# Changes to a minibinder against ribonuclease III

The target was ribonuclease III from Methanoregula.

Target sequence: MPSPLSELETRLGFTIKDRTILDAALTRQAYINENPTAGNDCMDPLATVGDAVLGAVVATRLYESGIRDKGTLTSEKIRGVNRDKTRAFAEKFQLHKFIRWGKGEEKNKVWEQGSQAFDAAFEALIGAVFLDTRRQGKDGLAAVQVLLEGLKFF

Starting binder sequence: MSSFLFGFTEEEFDYYVDMFEELVEEKGITNADEVVDLYMEGEIDEDLFKVAMYTFDFVMEERREEEEQ

Predicted complex (target, then binder):
């Protein structure tokens, strides 16, 4: 059984009202494939949103610092740094304990093998915070910025 | 090699920036939330979505400066 998601919220300093979206953010597609009654939602779409939102927040901060070169603001190098940081935070907070893994993934401890699934979960959390905040009629990008500042992502 | 998002060449990257600029004009986009809505509604693909989000601030600032001319 994965660790309670309320523990994760406490550790990272966020709160999500839509528990379905939080569950999805921490669920592998392989888990869904193996558990047809678990619903259909996994982290992958949320990670796509989270990658874009993370990129926007980072680019905005660079822009506000005075950087105007679009190659710098949008470089794959900066995207790679973002992914390195998401992996580091996923390791720091032991995110693997909160994820619903496929059986093969869990047996092989793919989170110890540099799996992109591990850093995708952190991006999915970013996506979940963003979307849940917007569903409450609040500023999703601001909420993600506050989250990342609290984690000292920058 | 390429330093642009997703390994795009400069030409490929500029293509998506141009598409975003057209999207802004066509849809009257004023904030990044509208870009997210278009993506979630399936109106733009993932590549355009990510380029638009990464470039949002500088595209909007360039447009504001042009309007002031």
């Amino acid at each position: 059984m994965p660790s309670p998601l309320s523990e994760l919220e406490t550790r990272l300093g966020f709160t999500i009202k839509d528990r379905t979206i939080l569950d999805a953010a921490l669920t592998r597609q392989a888990y869904i494939n193996e558990n047809p009654t678990a619903g259909n939602d996994c982290m992958d779409p949320l990670a796509t949103v989270g990658d874009a939102v993370l990129g926007a927040v980072v680019a905005t901060r660079l822009y506000e610092s005075g950087i105007r070169d679009k190659g710098t603001l949008t470089s794959e190098k900066i995207r790679g740094v973002n992914r390195d940081k998401t992996r580091a935070f996923a390791e720091k907070f032991q995110l693997h304990k909160f994820i619903r893994w496929g059986k093969g993934e869990e047996k092989n401890k793919v989170w110890e093998q540099g799996s992109q699934a591990f850093d995708a979960a952190f991006e999915a959390l970013i996506g979940a915070v963003f979307l849940d905040t917007r569903r409450q009629g609040k500023d999703g990008l601001a909420a993600v910025q506050v989250l990342l500042e609290g984690l000292k992502f920058f | 090699m390429s330093s642009f998002l997703f390994g795009f060449t400069e030409e490929e990257f500029d293509y998506y920036v141009d598409m975003f600029e057209e999207l802004v004009e066509e849809k009257g986009i004023t904030n990044a939330d509208e870009v997210v809505d278009l993506y979630m509604e399936g109106e733009i693909d993932e590549d355009l979505f990510k380029v638009a989000m990464y470039t949002f601030d500088f595209v909007m600032e360039e447009r504001r400066e042009e309007e002031e001319q």

All structures and binding changes described here were predicted by computation, not observed in experiments.

## F to Y at position 4 and F to E at position 58

Incorporating these two changes was predicted to reduce affinity greatly, so the starting design remained the incumbent. Binder F4 had rested against target G71, and binder F58 against target Y63 and K70. The variant could not be placed reliably on the target. Putting a carboxylate where a ring had packed may have been costly, but the two effects could not be separated.

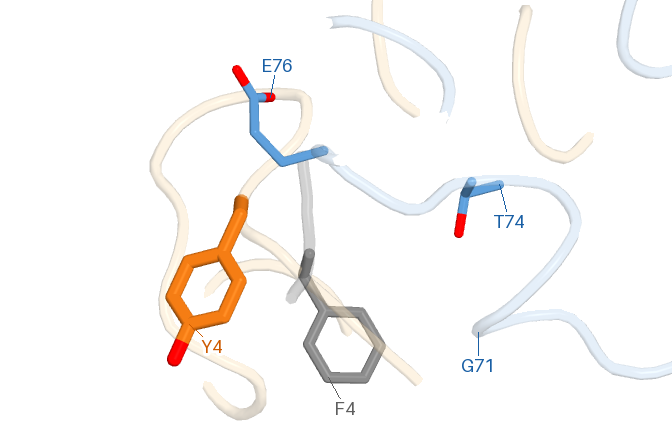
F to Y at position 4, overlaid on the earlier pose, with the old side chain gray, the new one orange and target G71, T74 and E76 blue. The close-ups each come from a single predicted structure, whose polar contacts are dashed; some don't hold up in repeat predictions, and the text doesn't count them.

## F to L at position 8

This change made predicted binding stronger, and L8 was carried forward in the new incumbent. Neither side chain at this loop position touched the target consistently. Elsewhere, binder F4, F6 and V36 gained contact with target T74, D51 and R134, respectively, while the loop lost backbone hydrogen bonds to target T74 and E76. The smaller leucine may have let the loop settle differently, although the contacts did not clearly explain the gain.

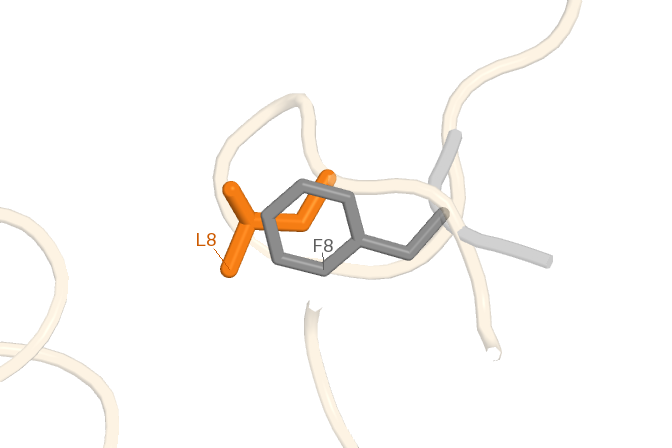
F to L at position 8, with no target residue near enough to draw.

## E to P at position 10 and K to Q at position 50

This pair was highly unfavorable for predicted binding. Binder E10, in helix 1, had no lasting target contact, whereas binder K50, in helix 3, had touched target A52 and formed a salt bridge with target D51. No dependable complex emerged for the variant. Neutral glutamine could not preserve that charge pairing, a plausible cost, but proline might also have disturbed helix 1.

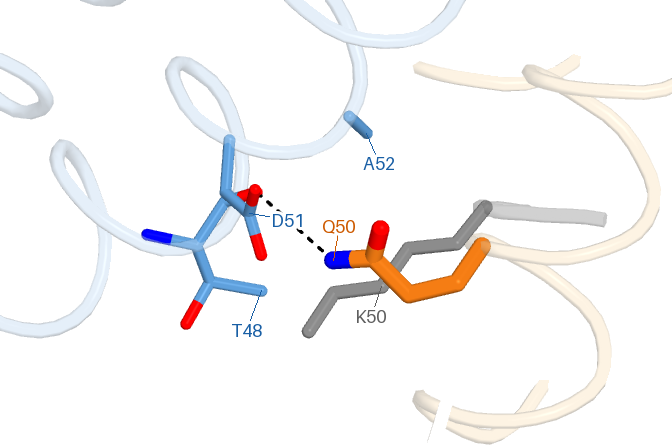
K to Q at position 50, beside target T48, D51 and A52.

## Y to W at position 54

Introducing tryptophan here was predicted to lower affinity. Binder Y54, in helix 3, had lain against target G55, A59 and L73 and hydrogen-bonded to the L73 backbone. Tryptophan kept that bond and the G55 contact, but otherwise leaned toward target T74, I78 and R79. Binder F4 and F6 lost some packing, and binder K50 came near the similarly charged target R79. The larger ring may thus have fitted at its neighbors' expense.

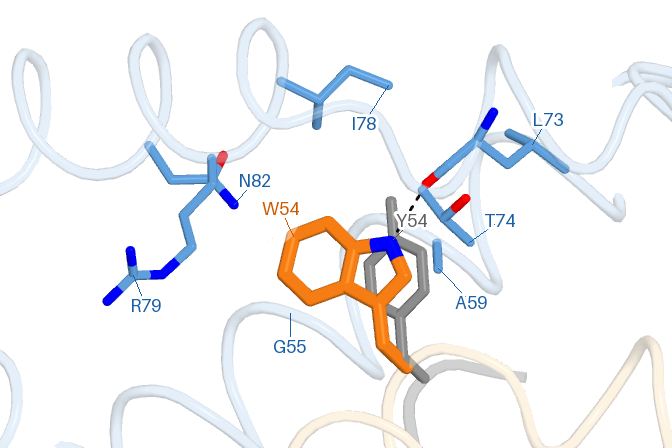
Y to W at position 54, among target G55, A59, L73, T74, I78 and R79.

## Y to F at position 54

Phenylalanine at the same position made modelled binding weaker. It still met target G55 and reached target K77, but lost contact with target A59 and L73. Without a hydroxyl, it could not form the backbone hydrogen bond. Together, the two replacements suggested that this site preferred both tyrosine's size and its polar tip.

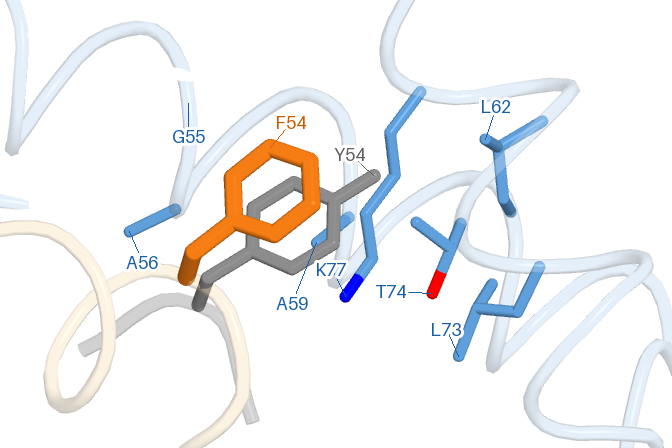
Y to F at position 54, with target residues including G55, A59, L73 and K77.

## F to L at position 6 and F to H at position 58

These changes were strongly unfavorable for computed binding, and the variant's placement was uncertain. In the incumbent, loop residue F6 had contacted target D51 and R79, while F58 in helix 3 had nestled against target Y63, R68 and L73. Smaller leucine and more polar histidine could each have weakened the packing, so neither could be blamed alone.

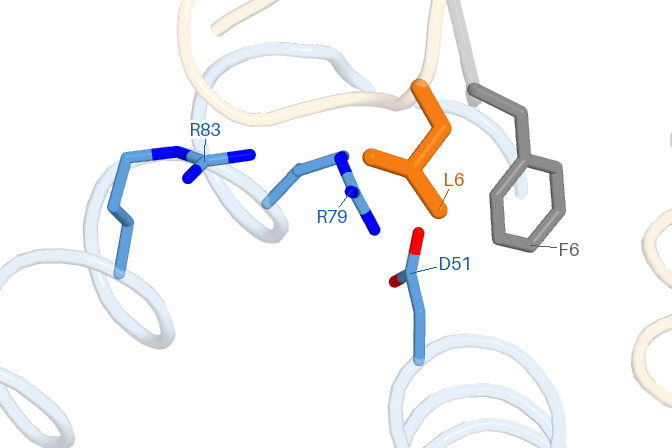
F to L at position 6, overlaid on the earlier pose near target D51, R79 and R83.

## D to Y at position 37

Incorporating tyrosine was expected to cut affinity sharply. Binder D37, in helix 2, had formed a salt bridge with target R134, and the variant yielded no trustworthy bound arrangement. A bulky, neutral ring was probably a poor substitute for a compact carboxylate facing a positive arginine.

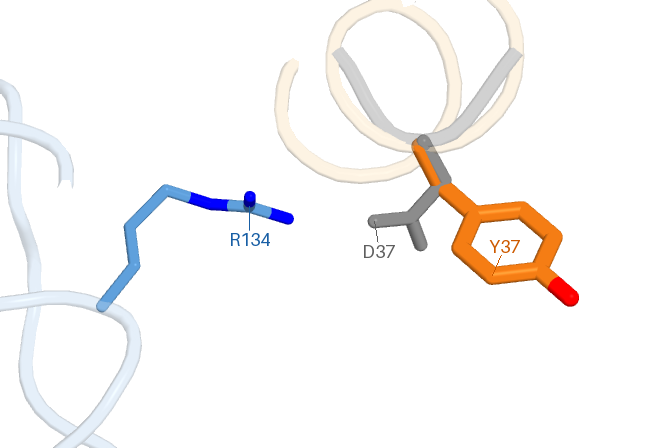
D to Y at position 37, overlaid on the earlier pose beside target R134.

## M to W at position 40

This change made predicted binding weaker. Binder M40, in helix 2, had touched target L131. Tryptophan retained that contact and reached target V49, as did binder F49. The contacts did not explain the decline, though a rigid ring may have fitted less comfortably than flexible methionine.

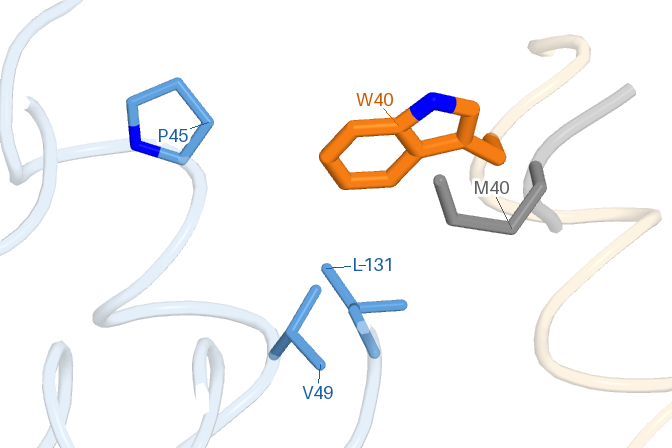
M to W at position 40, near target P45, V49 and L131.

## D to N at position 33

Asparagine here was very unfavorable for modelled binding. Binder D33, a turn from D37 on helix 2, had also formed a salt bridge with target R134. The variant had no reliable binding geometry. Because asparagine nearly matches aspartate in size and shape, the result pointed to negative charge as the feature that mattered.

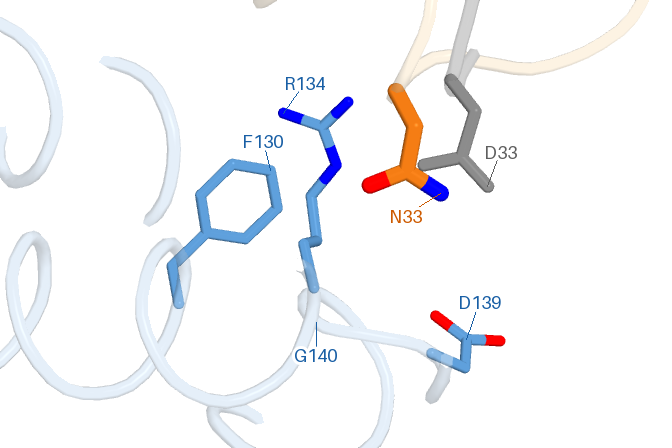
D to N at position 33, near target F130, R134, D139 and G140.

## F to M at position 13 and D to E at position 37

Making both changes was predicted to reduce affinity. Binder M13, in helix 1, touched target T74 as phenylalanine had, and binder E37 kept the salt bridge to target R134 while also lying against it. Binder V36 lost its contact with that arginine, and the binder's opening loop regained backbone hydrogen bonds while giving up some packing. Retaining the charge may explain why the penalty was milder than with tyrosine at position 37, but either change could have caused it.

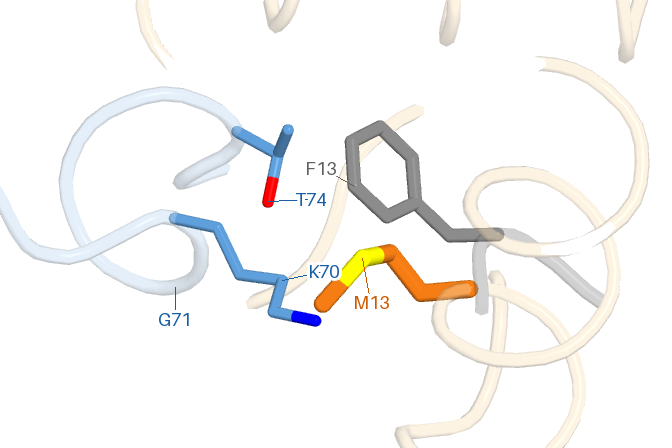
F to M at position 13, beside target K70, G71 and T74.

## D to W at position 37

Tryptophan made computed binding much weaker. It removed the carboxylate that had paired with target R134, and the binder could no longer be positioned with confidence. As with tyrosine, aromatic bulk apparently could not compensate for the missing charge.

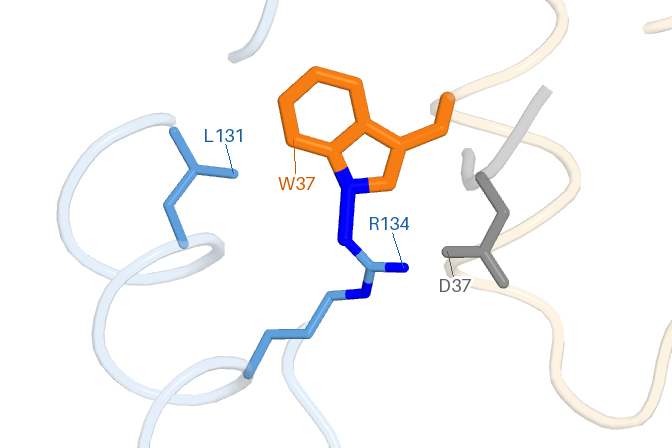
D to W at position 37, beside target L131 and R134.

## Y to N at position 39

This change was severely unfavorable for predicted binding and left the complex poorly defined. Binder Y39, in helix 2, had only grazed target T48 and V49, so its contacts did not account for so large a loss. The ring may have supported the binder's own fold, and asparagine is also a comparatively poor helix former.

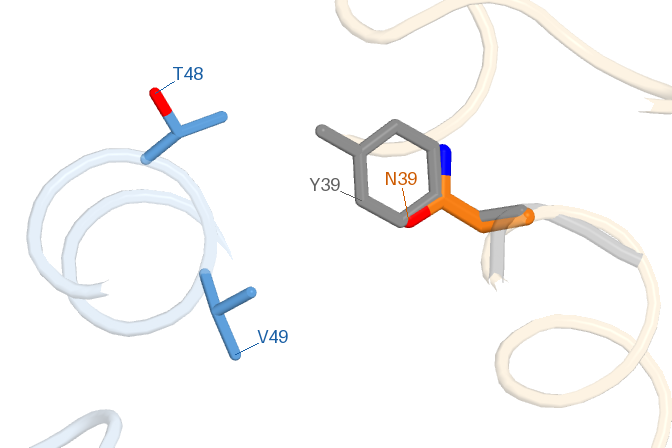
Y to N at position 39, overlaid on the earlier pose near target T48 and V49.

## F to H at position 6

Incorporating histidine was predicted to leave affinity about the same, and the incumbent kept F6. Whereas phenylalanine had rested on target D51 and R79, histidine only brushed target K77 and R83. The binder shifted, bringing its L5 and Y54 against target K77 and taking L5 away from target R79. The new contacts may have offset those lost.

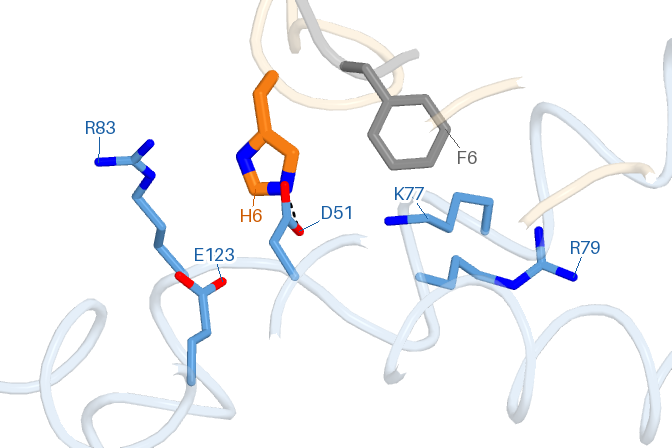
F to H at position 6, among target D51, K77, R79, R83 and E123.

## D to P at position 57

Proline made modelled binding stronger, and P57 joined L8 in the incumbent. Binder D57, in helix 3, had hydrogen-bonded to target T60 and touched target Y63. Proline gave up the bond but fitted against target A59, T60 and Y63. Elsewhere, binder F6 and K50 lost contact with target D51 and A52, respectively. Although proline often disrupts helices, its compact, nonpolar ring may have suited this patch better than a charged group.

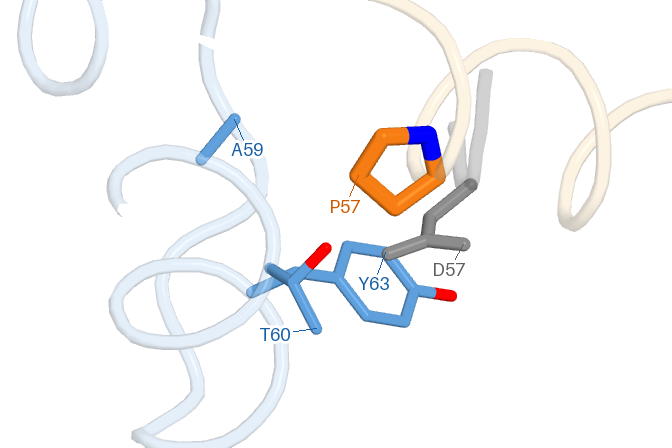
D to P at position 57, beside target A59, T60 and Y63.

## D to Q at position 14

This change was roughly neutral for predicted binding and was not retained. Binder D14, in helix 1, had formed a salt bridge with target K70, whereas glutamine made no persistent target contact. This bridge appeared dispensable, perhaps because pairing the charges barely repaid the cost of drawing them out of water.

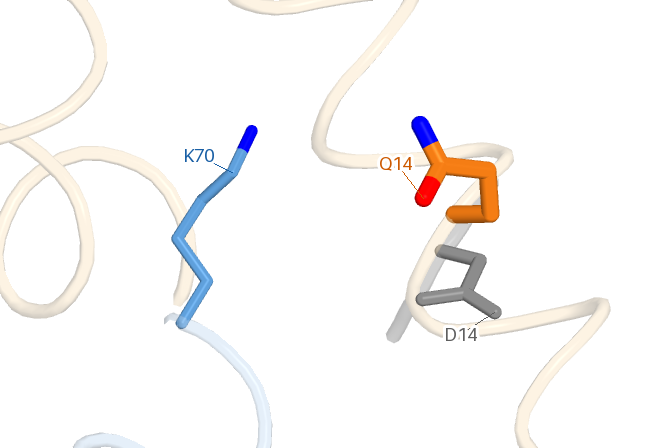
D to Q at position 14, near target K70.

## S to R at position 2 and E to D at position 10

Incorporating this pair was predicted to boost affinity, and both changes were kept. Neither serine nor arginine at loop position 2 engaged the target steadily. Binder D10, unlike the longer glutamate, touched and hydrogen-bonded to target T72, despite approaching the negative target E76. Binder F13 gained contact with target S75, and binder Y54 with target D51 and I78, while binder L5 left target T74. The new hydrogen bond offered a plausible explanation, but neither change was tested alone.

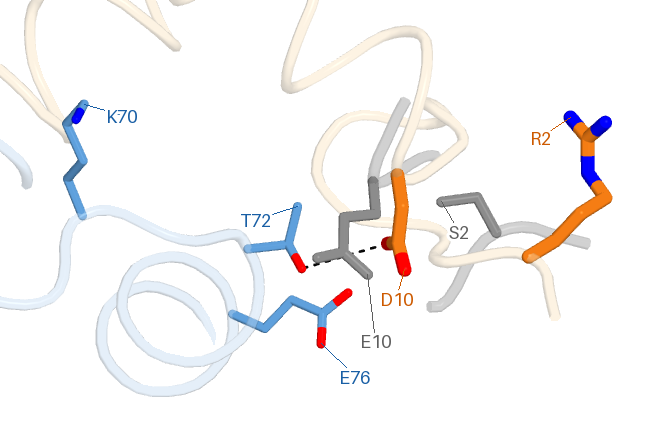
E to D at position 10 and S to R at position 2, with target K70, T72 and E76.

## The final design

The best design combined S to R at position 2, F to L at position 8, E to D at position 10 and D to P at position 57. Its predicted binding was far better than that of the starting design, and its interface was modelled with confidence.

Final binder sequence: MRSFLFGLTDEEFDYYVDMFEELVEEKGITNADEVVDLYMEGEIDEDLFKVAMYTFPFVMEERREEEEQ

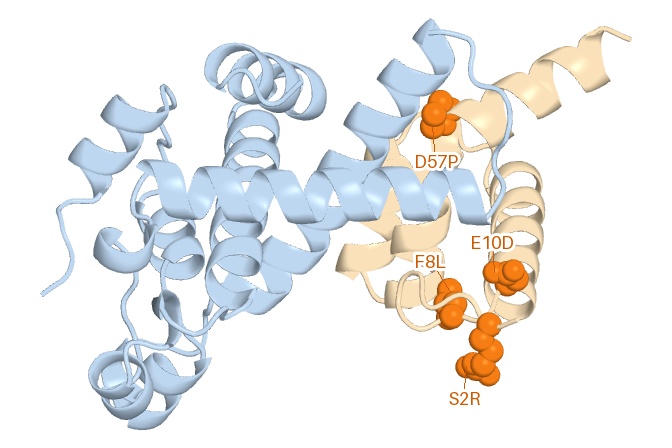
The whole final complex, with the target pale blue, the binder pale orange and the side chains that differ from the start as orange spheres.

## What the predictions favored against this target

The clearest preference was for negative charge at binder positions 33 and 37, facing target R134. Aspartate served at both, and every neutral replacement tried carried a large predicted penalty. Along the same helix, binder V36, Y39 and M40 met target F130, T48 and L131, respectively. The predictions favored tyrosine over asparagine at position 39 and methionine over tryptophan at position 40.

Helix 3 supplied a broad, largely nonpolar face. Binder F49 and M53 covered the patch around target A52, and proline was preferred to aspartate at position 57. Position 54 favored tyrosine, which in the final design lay against target G55, S75, I78 and R79 and hydrogen-bonded to target D51. Binder K50, paired with that same aspartate, and binder F58, beside target Y63, also appeared worth preserving, although each was changed only alongside another residue.

Near the binder's N terminus, the predictions favored leucine at position 8 and the combination of R2 with D10. Positions 6 and 14 tolerated histidine and glutamine, respectively, and in the final design target K70 paired with binder E21 and E62. Overall, the predictions argued against neutralizing the acids facing target R134, removing the hydroxyl of binder Y54 or the ring of binder Y39, and enlarging positions 37, 40 or 54 to tryptophan.